# A Nanobody Against a Bacterial DNA Polymerase Beta Domain Protein

Target, a DNA polymerase beta domain protein region from Bacteria: MTPSIESDPILRAFLERIASVRPLIKRIVLFGSRARGTHRSDSDYDVLLVVSRKDDALLDVLYDAVMDVLLEHGRLVSLKVFPEREFSRLQSLRSPFMEHVNREGVLIG

Starting nanobody, numbered like the target sequentially along the chain: QVQLVESGGGLVQAGGSLRLSCAASGFTYELFVRYWYRQAPGKEREWVAAIRLSTGEARYADSVKGRFTISRDNAKNTVYLQMNSLKPEDTAVYYCNVLYRDSSGDQQTYWGQGTQVTVSA

Predicted structure:
Amino acid sequence: MTPSIESDPILRAFLERIASVRPLIKRIVLFGSRARGTHRSDSDYDVLLVVSRKDDALLDVLYDAVMDVLLEHGRLVSLKVFPEREFSRLQSLRSPFMEHVNREGVLIG
Amino acid sequence: QVQLVESGGGLVQAGGSLRLSCAASGFTYELFVRYWYRQAPGKEREWVAAIRLSTGEARYADSVKGRFTISRDNAKNTVYLQMNSLKPEDTAVYYCNVLYRDSSGDQQTYWGQGTQVTVSA
């Protein structure tokens, strides 16, 4: 994880707002242009979450955080939320999306 | 078929006002946040305003605070951007956007086609 990613105020705000459900989250990965360093200042934050299970209570907290960050900072955290079992399956299939995430993703939590 | 249709753009003199509308149709899911971006030629997109549909809580970019007001009419599935005290710097294509969660629990966003606002000196 690079220092600029660690200190990014949007990512810090998002991580802070999901703290209550952090024990249910196995992995938090930044990917896309912000992970590559090729982003524009207006680029979205592409974030992948691997979670124990994808239930409504967890999703409510996650998407409230997305909404709050959008309202407070004007930046979209674009979430992809996978249950651990589904993530493992997609990894084994080596889909173009998963290869992209594995190559350039940055673990942020 | 989902659609976001912006309207209300046009040409106005500096100091004038315009009211943009953004009607959403074809969405079968609850819409959570509606927001506006704008983009002038050769510039990056600039976030303008957002409103949480459940509460009416609104936020604005510093460049428009005190001049622009975002509001909602949930019965018509429509949001508005009242733009007062317009300046030539407000000239841009204005896009409305929606944030929602689909039936699989996945985050989705959708952009409208944009409406041109031109503010003459």
């Amino acid at each position: 994880m690079t220092p600029s990613i660690e200190s990014d105020p949007i990512l810090r705000a998002f991580l802070e707002r999901i703290a209550s459900v952090r024990p249910l989250i196995k992995r938090i990965v930044l990917f896309g242009s912000r992970a590559r360093g090729t982003h524009r200042s207006d680029s979205d934050y592409d974030v992948l979450l691997v979670v124990s299970r994808k239930d409504d209570a967890l999703l409510d907290v996650l998407y409230d955080a997305v909404m709050d960050v959008l309202l407070e900072h004007g930046r979209l955290v674009s979430l992809k939320v996978f249950p651990e079992r589904e993530f493992s399956r997609l990894q084994s299939l080596r889909s173009p999306f998963m290869e992209h995430v594995n190559r350039e993703g940055v673990l942020i939590g | 078929q989902v659609q976001l249709v912006e309207s209300g753009g046009g040409l106005v003199q500096a100091g004038g006002s315009l009211r943009l509308s953004c009607a959403a149709s074809g969405f079968t899911y609850e819409l959570f946040v509606r927001y506006w971006y704008r983009q002038a030629p050769g510039k990056e997109r600039e976030w303008v305003a957002a409103i949480r549909l459940s509460t009416g809580e609104a936020r604005y970019a510093d460049s428009v605070k005190g001049r622009f007001t975002i509001s909602r009419d949930n019965a018509k599935n429509t949001v508005y951007l009242q733009m007062n005290s317009l300046k030539p710097e407000d000239t841009a294509v204005y896009y409305c956007n929606v944030l929602y969660r689909d039936s699989s629990g996945d985050q989705q966003t959708y952009w409208g086609q944009g409406t041109q606002v031109t503010v003459s000196a």

No molecule described here was made or tested; the structures are computed models, and every effect on binding is a prediction.

1. The first candidate carried one replacement in CDR3, Asp106 to Met. The predicted interaction between the target and the Asp106 to Met variant was essentially unaffected, and the incumbent stayed. Asp106 had formed a salt bridge with target Lys54. Met106 lay against target Lys80 instead, while the binder's Tyr37 gained a hydrogen bond to the backbone of target Gly74. These new contacts may have offset the lost charge pairing.

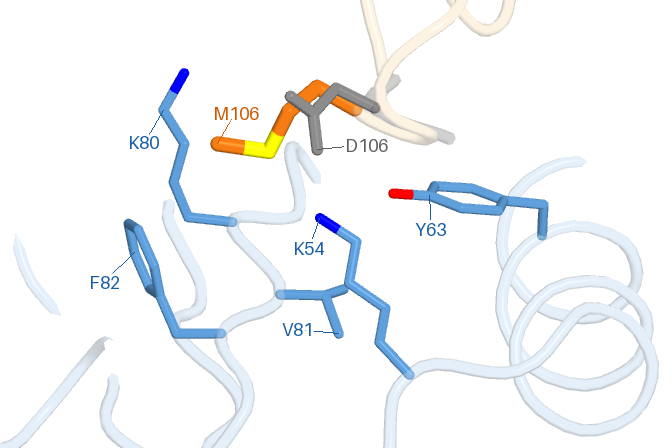
Close-up of Asp106 to Met, with the old side chain in gray, the new one in orange, and target residues including Lys54 and Lys80 in blue. Here and below, any dashes link polar atoms that lie close in one sampled model; the text goes by what most predictions agree on, which may be fewer bonds.

2. The next candidate combined Tyr35 to His in CDR1 with Arg101 to Thr in CDR3. Its predicted affinity for the target fell far below that of the incumbent, which was kept. Tyr35 had rested on target Leu70, and Arg101 had paired with target Asp60 while contacting Tyr63. The model could not place either new side chain reliably. Threonine has no charge to offer Asp60, a likely part of the loss, but the two effects were not separated.

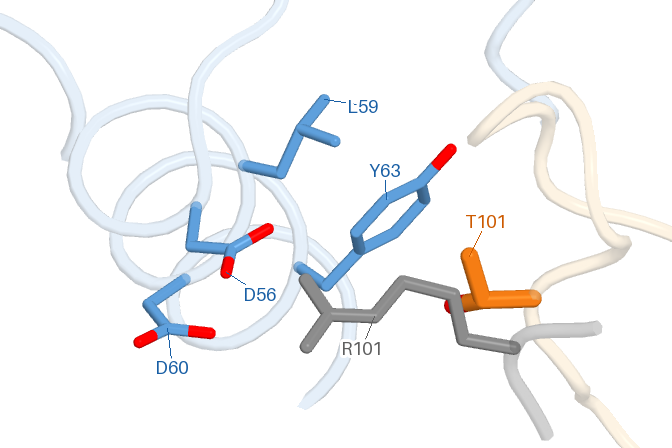
Close-up of Arg101 to Thr, with target residues Asp56, Leu59, Asp60 and Tyr63.

3. Another candidate paired Ala50 to Trp in CDR2 with Gln107 to Val in CDR3. What this pair produced, where the target was concerned, was far weaker predicted binding, so the incumbent remained. Ala50 had only grazed target Leu71. Gln107 had done much more: its backbone hydrogen-bonded to Tyr63, its side chain hydrogen-bonded to the backbone of Val77 and Leu79, and it contacted Tyr63 and Ser78. Neither new residue was placed with confidence. Valine's side chain cannot form hydrogen bonds, which may have contributed, as may tryptophan's bulk.

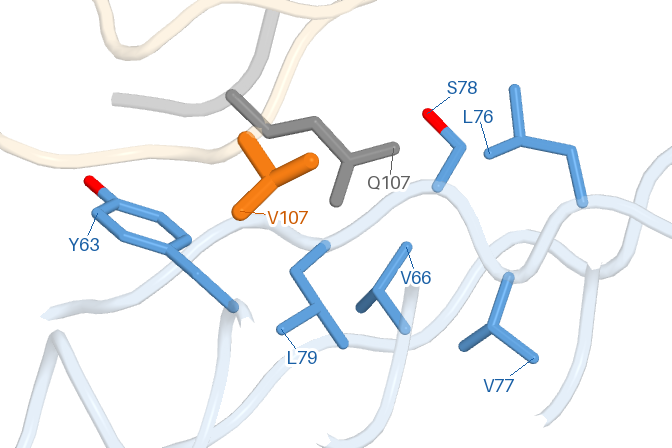
Close-up of Gln107 to Val, with target residues including Tyr63, Val77, Ser78 and Leu79.

4. Here Phe32 to Ile in CDR1 was joined by Asp106 to Tyr in CDR3. The interaction between the target and the double variant suffered in the prediction, and the incumbent stood. Position 32 exchanged its contact with target Met67 for one with Tyr63. Tyr106 lost the salt bridge with Lys54 and lay against Lys80 and Phe82. Trp47 and Gln107 gained contacts with Leu70 and Leu79, but Val33 lost Leu70, and Arg45 lost both its salt bridge and its backbone hydrogen bond with Asp42. Those losses may have outweighed the gains; neither replacement can be blamed alone.

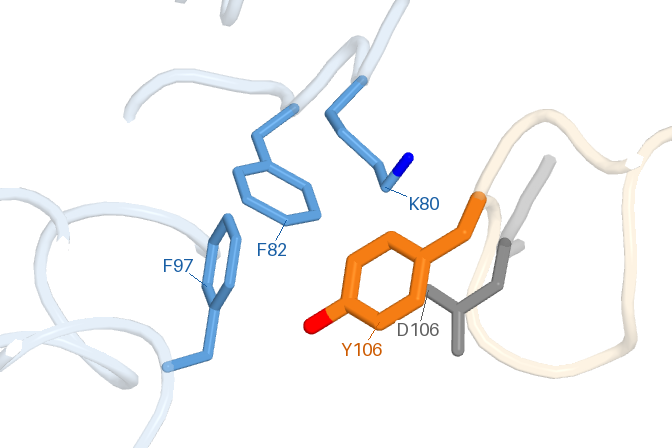
Close-up of Asp106 to Tyr, the old binder laid onto the new pose, with target residues Lys80, Phe82 and Phe97.

5. This candidate changed CDR1 alone, Val33 to Met. For the variant, predicted affinity for the target rose relative to the incumbent, and it became the new incumbent. Val33 had contacted target Met67 and Leu70; Met33 kept both and added Leu71. Nearby, Phe32 gained Tyr63, Glu44 gained Ser41 and Glu57 gained Leu71. Methionine's longer nonpolar side chain probably suited this greasy patch better.

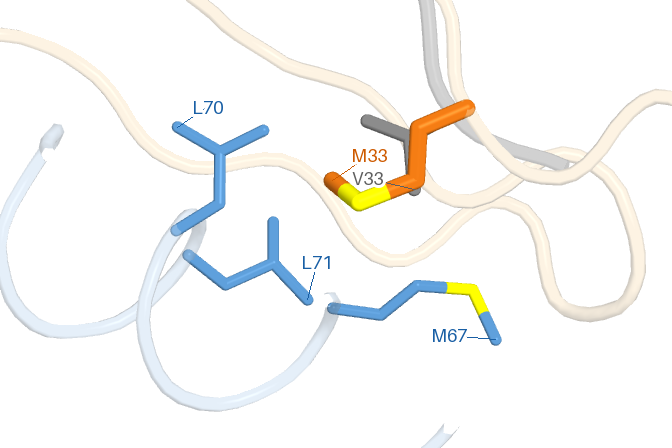
Close-up of Val33 to Met, with target residues Met67, Leu70 and Leu71.

6. The neighboring CDR1 residue was then replaced, Phe32 to Leu. What this produced, where the target was concerned, was tighter predicted binding, and the variant became the incumbent. Phe32 had touched both Tyr63 and Met67 of the target, whereas Leu32 kept only Met67. A contact was thus lost while the prediction improved, and the contacts do not explain why.

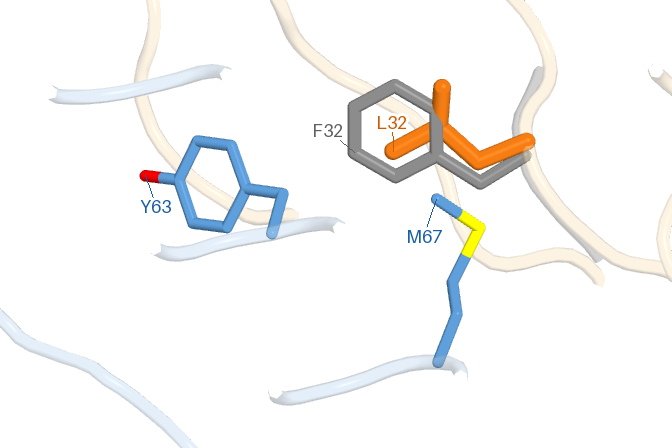
Close-up of Phe32 to Leu, with target residues Tyr63 and Met67.

7. In CDR3, the replacement was Arg101 to Asn. The interaction between the target and this variant suffered badly in the prediction, so the incumbent was retained. Arg101 had formed salt bridges with target Asp56 and Asp60 and lain against Leu59 and Tyr63; Asn101 made only slight contact with Tyr63. The binder shifted, costing Leu32 its hold on Met67 and Met33 its contacts with Leu70 and Leu71. New contacts included a salt bridge between Arg52 and Asp60. Neutral asparagine cannot form arginine's salt bridges, the likeliest reason for the fall.

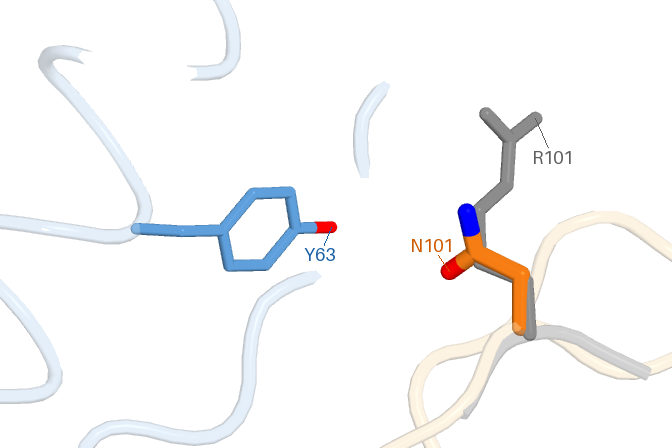
Close-up of Arg101 to Asn, the old binder laid onto the new pose, with target residue Tyr63.

8. A CDR2 replacement followed, Arg59 to Ile. For this variant, predicted affinity for the target dropped far below the incumbent's, and the incumbent was unchanged. Both side chains lay against target Leu71. The one contact lost was elsewhere, the salt bridge between Arg101 and Asp56. Removing a positive charge facing an acid-rich target may have hurt, though the contacts alone hardly account for so large a drop.

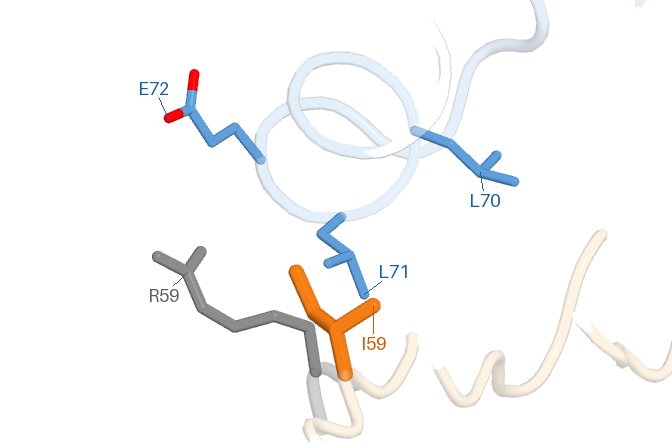
Close-up of Arg59 to Ile, with target residues Leu70, Leu71 and Glu72.

9. Two replacements came together, Tyr35 to Val in CDR1 and Ser104 to Met in CDR3. What they produced, where the target was concerned, was tighter predicted binding, and both were carried into the new incumbent. Tyr35 had rested on target Leu70, which Val35 touched only lightly. Residue 104 skimmed Lys54 before and after. The listed contacts do not explain the gain or show which replacement earned it.

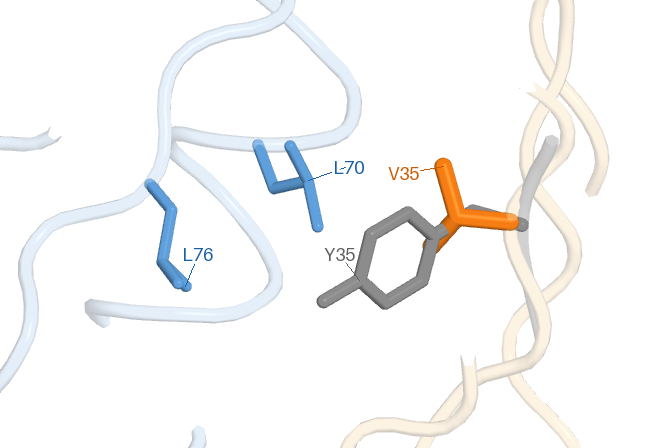
Close-up of Tyr35 to Val, with target residues Leu70 and Leu76.

10. This candidate joined Glu57 to Arg in CDR2 with Asp106 to Gly in CDR3. Its predicted interaction with the target suffered, and the incumbent held. Glu57 had lain against Leu71; Arg57 formed a salt bridge with Asp64 instead. Gly106 gave up the salt bridge with Lys54 for faint contacts with Ser78, Leu79 and Lys80. The binder shifted: Val35 and Trp47 gained contacts at Leu71, while Met33 lost Leu71 and Glu44 lost its contact with Arg40 and a hydrogen bond to Ser41. The new salt bridge apparently did not repay the combined losses.

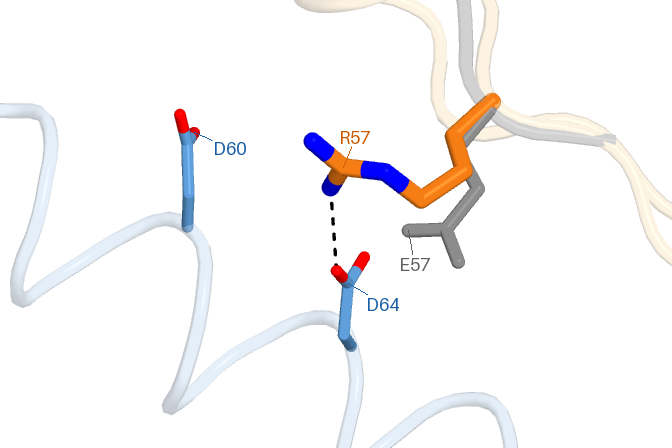
Close-up of Glu57 to Arg, the old binder laid onto the new pose, with target residues Asp60 and Asp64.

11. Position 57 was next changed alone, Glu57 to Gln. For this variant, predicted affinity for the target fell relative to the incumbent, which stayed in place. Gln57 still lay against Leu71, but in the framework Glu44 lost its packing against Asp42, and Arg45 lost its backbone hydrogen bond to that residue. Glutamine is close to glutamate in size, so the missing negative charge may matter, though how is unclear.

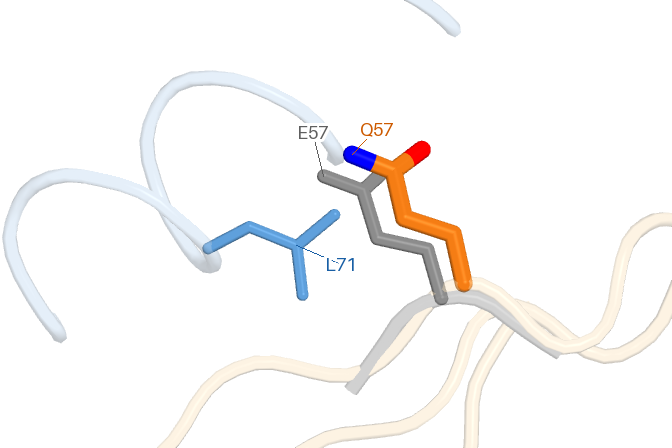
Close-up of Glu57 to Gln, with target residue Leu71.

12. In CDR1, the replacement was Leu32 to Ile. What it produced, where the target was concerned, was far weaker predicted binding, and the incumbent was kept. Ile32 still contacted Met67. Elsewhere, Glu44 lost Arg40, Arg101 lost its salt bridge with Asp56, and Glu57 came close to the like-charged Asp68. Leucine and isoleucine are equally greasy, so side-chain shape probably matters here.

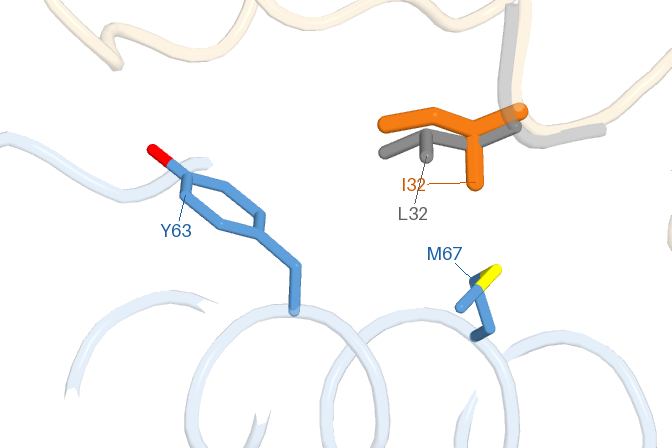
Close-up of Leu32 to Ile, with target residues Tyr63 and Met67.

13. A further single replacement in CDR2 was Glu57 to Leu. The interaction between the target and this variant suffered in the prediction, leaving the incumbent in place. Leu57 lay against Leu71 just as Glu57 had. Added greasiness evidently brought no predicted advantage, and the contacts do not show why it cost anything.

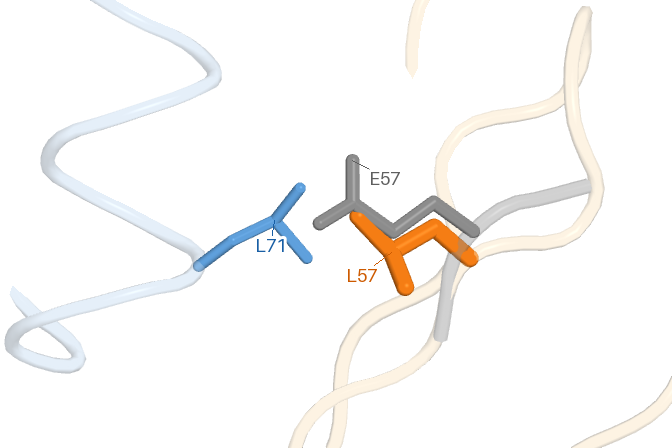
Close-up of Glu57 to Leu, with target residue Leu71.

14. Leu32 to Ile in CDR1 was combined with Asp106 to Tyr in CDR3. Predicted affinity for the target fell far below that of the incumbent, which remained. Ile32 kept Met67. Tyr106 replaced the salt bridge with Lys54 by packing against that lysine and a hydrogen bond to Glu86. Glu44 and Arg45 lost contacts with Asp42, and Arg101 lost its salt bridge with Asp56. Since Ile32 alone had already fared very poorly, it probably accounts for much of the fall; tyrosine's share is unknown.

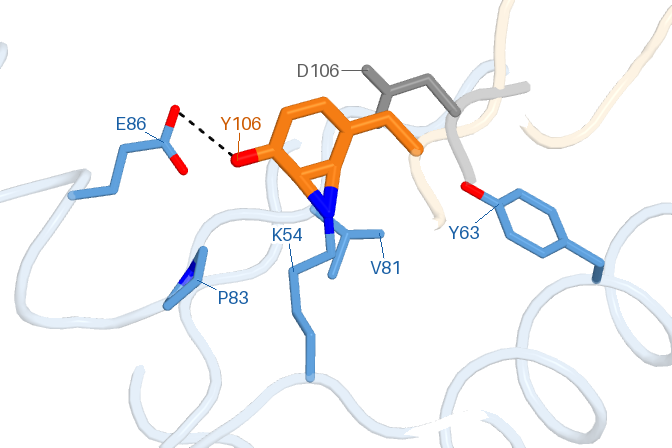
Close-up of Asp106 to Tyr, with target residues including Lys54 and Glu86.

15. The acid in CDR2 was then shortened, Glu57 to Asp. What this produced, where the target was concerned, was weaker predicted binding, and the incumbent was unchanged. Asp57 kept the negative charge but made only slight contact with Leu71. Its shorter side chain probably reached the leucine less well.

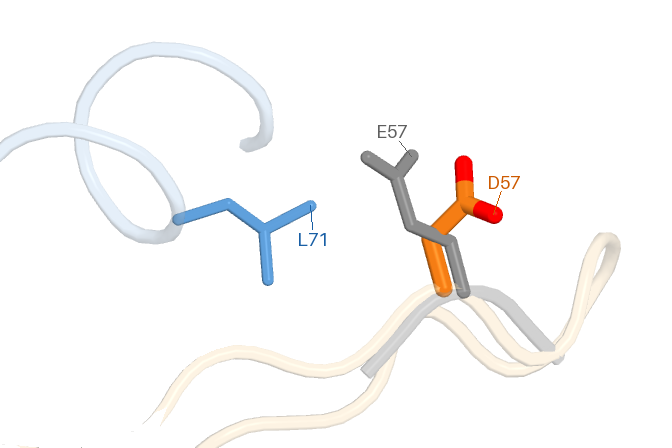
Close-up of Glu57 to Asp, with target residue Leu71.

16. This candidate paired Glu57 to Lys in CDR2 with Leu99 to Ala in CDR3. The predicted interaction between the target and the double variant suffered badly, and the incumbent was retained. Lys57 left Leu71 and formed a salt bridge with Asp68. Leu99 had lightly touched Val66, Met67 and Leu76; Ala99 held no steady contact. As the binder shifted, Arg52 lost its own salt bridge with Asp68, so the new charge pair may have brought little net gain. The two replacements cannot be judged separately.

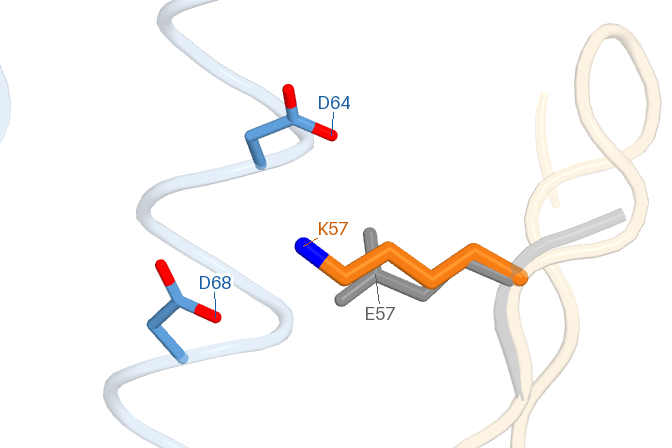
Close-up of Glu57 to Lys, the old binder laid onto the new pose, with target residues Asp64 and Asp68.

The best design overall was the incumbent from the ninth candidate, carrying Leu32, Met33, Val35 and Met104. Its binding is predicted to be far stronger than the starting nanobody's: QVQLVESGGGLVQAGGSLRLSCAASGFTYELLMRVWYRQAPGKEREWVAAIRLSTGEARYADSVKGRFTISRDNAKNTVYLQMNSLKPEDTAVYYCNVLYRDSMGDQQTYWGQGTQVTVSA

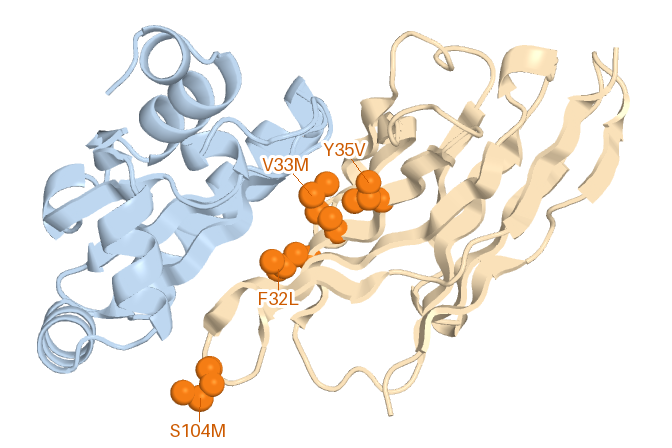
The whole final complex, with the target in pale blue, the binder in pale orange, and the side chains that differ from the start as orange spheres.

What this target appears to want is a nonpolar CDR1 flanked by well-placed charges. For the patch formed by Met67, Leu70 and Leu71, the predictions favor methionine at 33 and leucine at 32, with isoleucine at 32 best avoided. Valine at 35 and methionine at 104 are favored only as a pair.

Position 101 should stay arginine, to meet Asp56 and Asp60; asparagine alone was costly, and threonine failed in company. Arginine is also favored at 59, where isoleucine fared badly. At 57 glutamate is preferred: glutamine, leucine and aspartate each did worse alone, and arginine and lysine did worse in combinations.

Glutamine at 107 offers hydrogen bonds that valine's side chain cannot, though valine was tried only alongside Trp50. Position 106 is more tolerant, since methionine matched aspartate; tyrosine and glycine appeared only in losing pairs. The broader caution is that a new salt bridge or a preserved contact did not guarantee better predicted binding.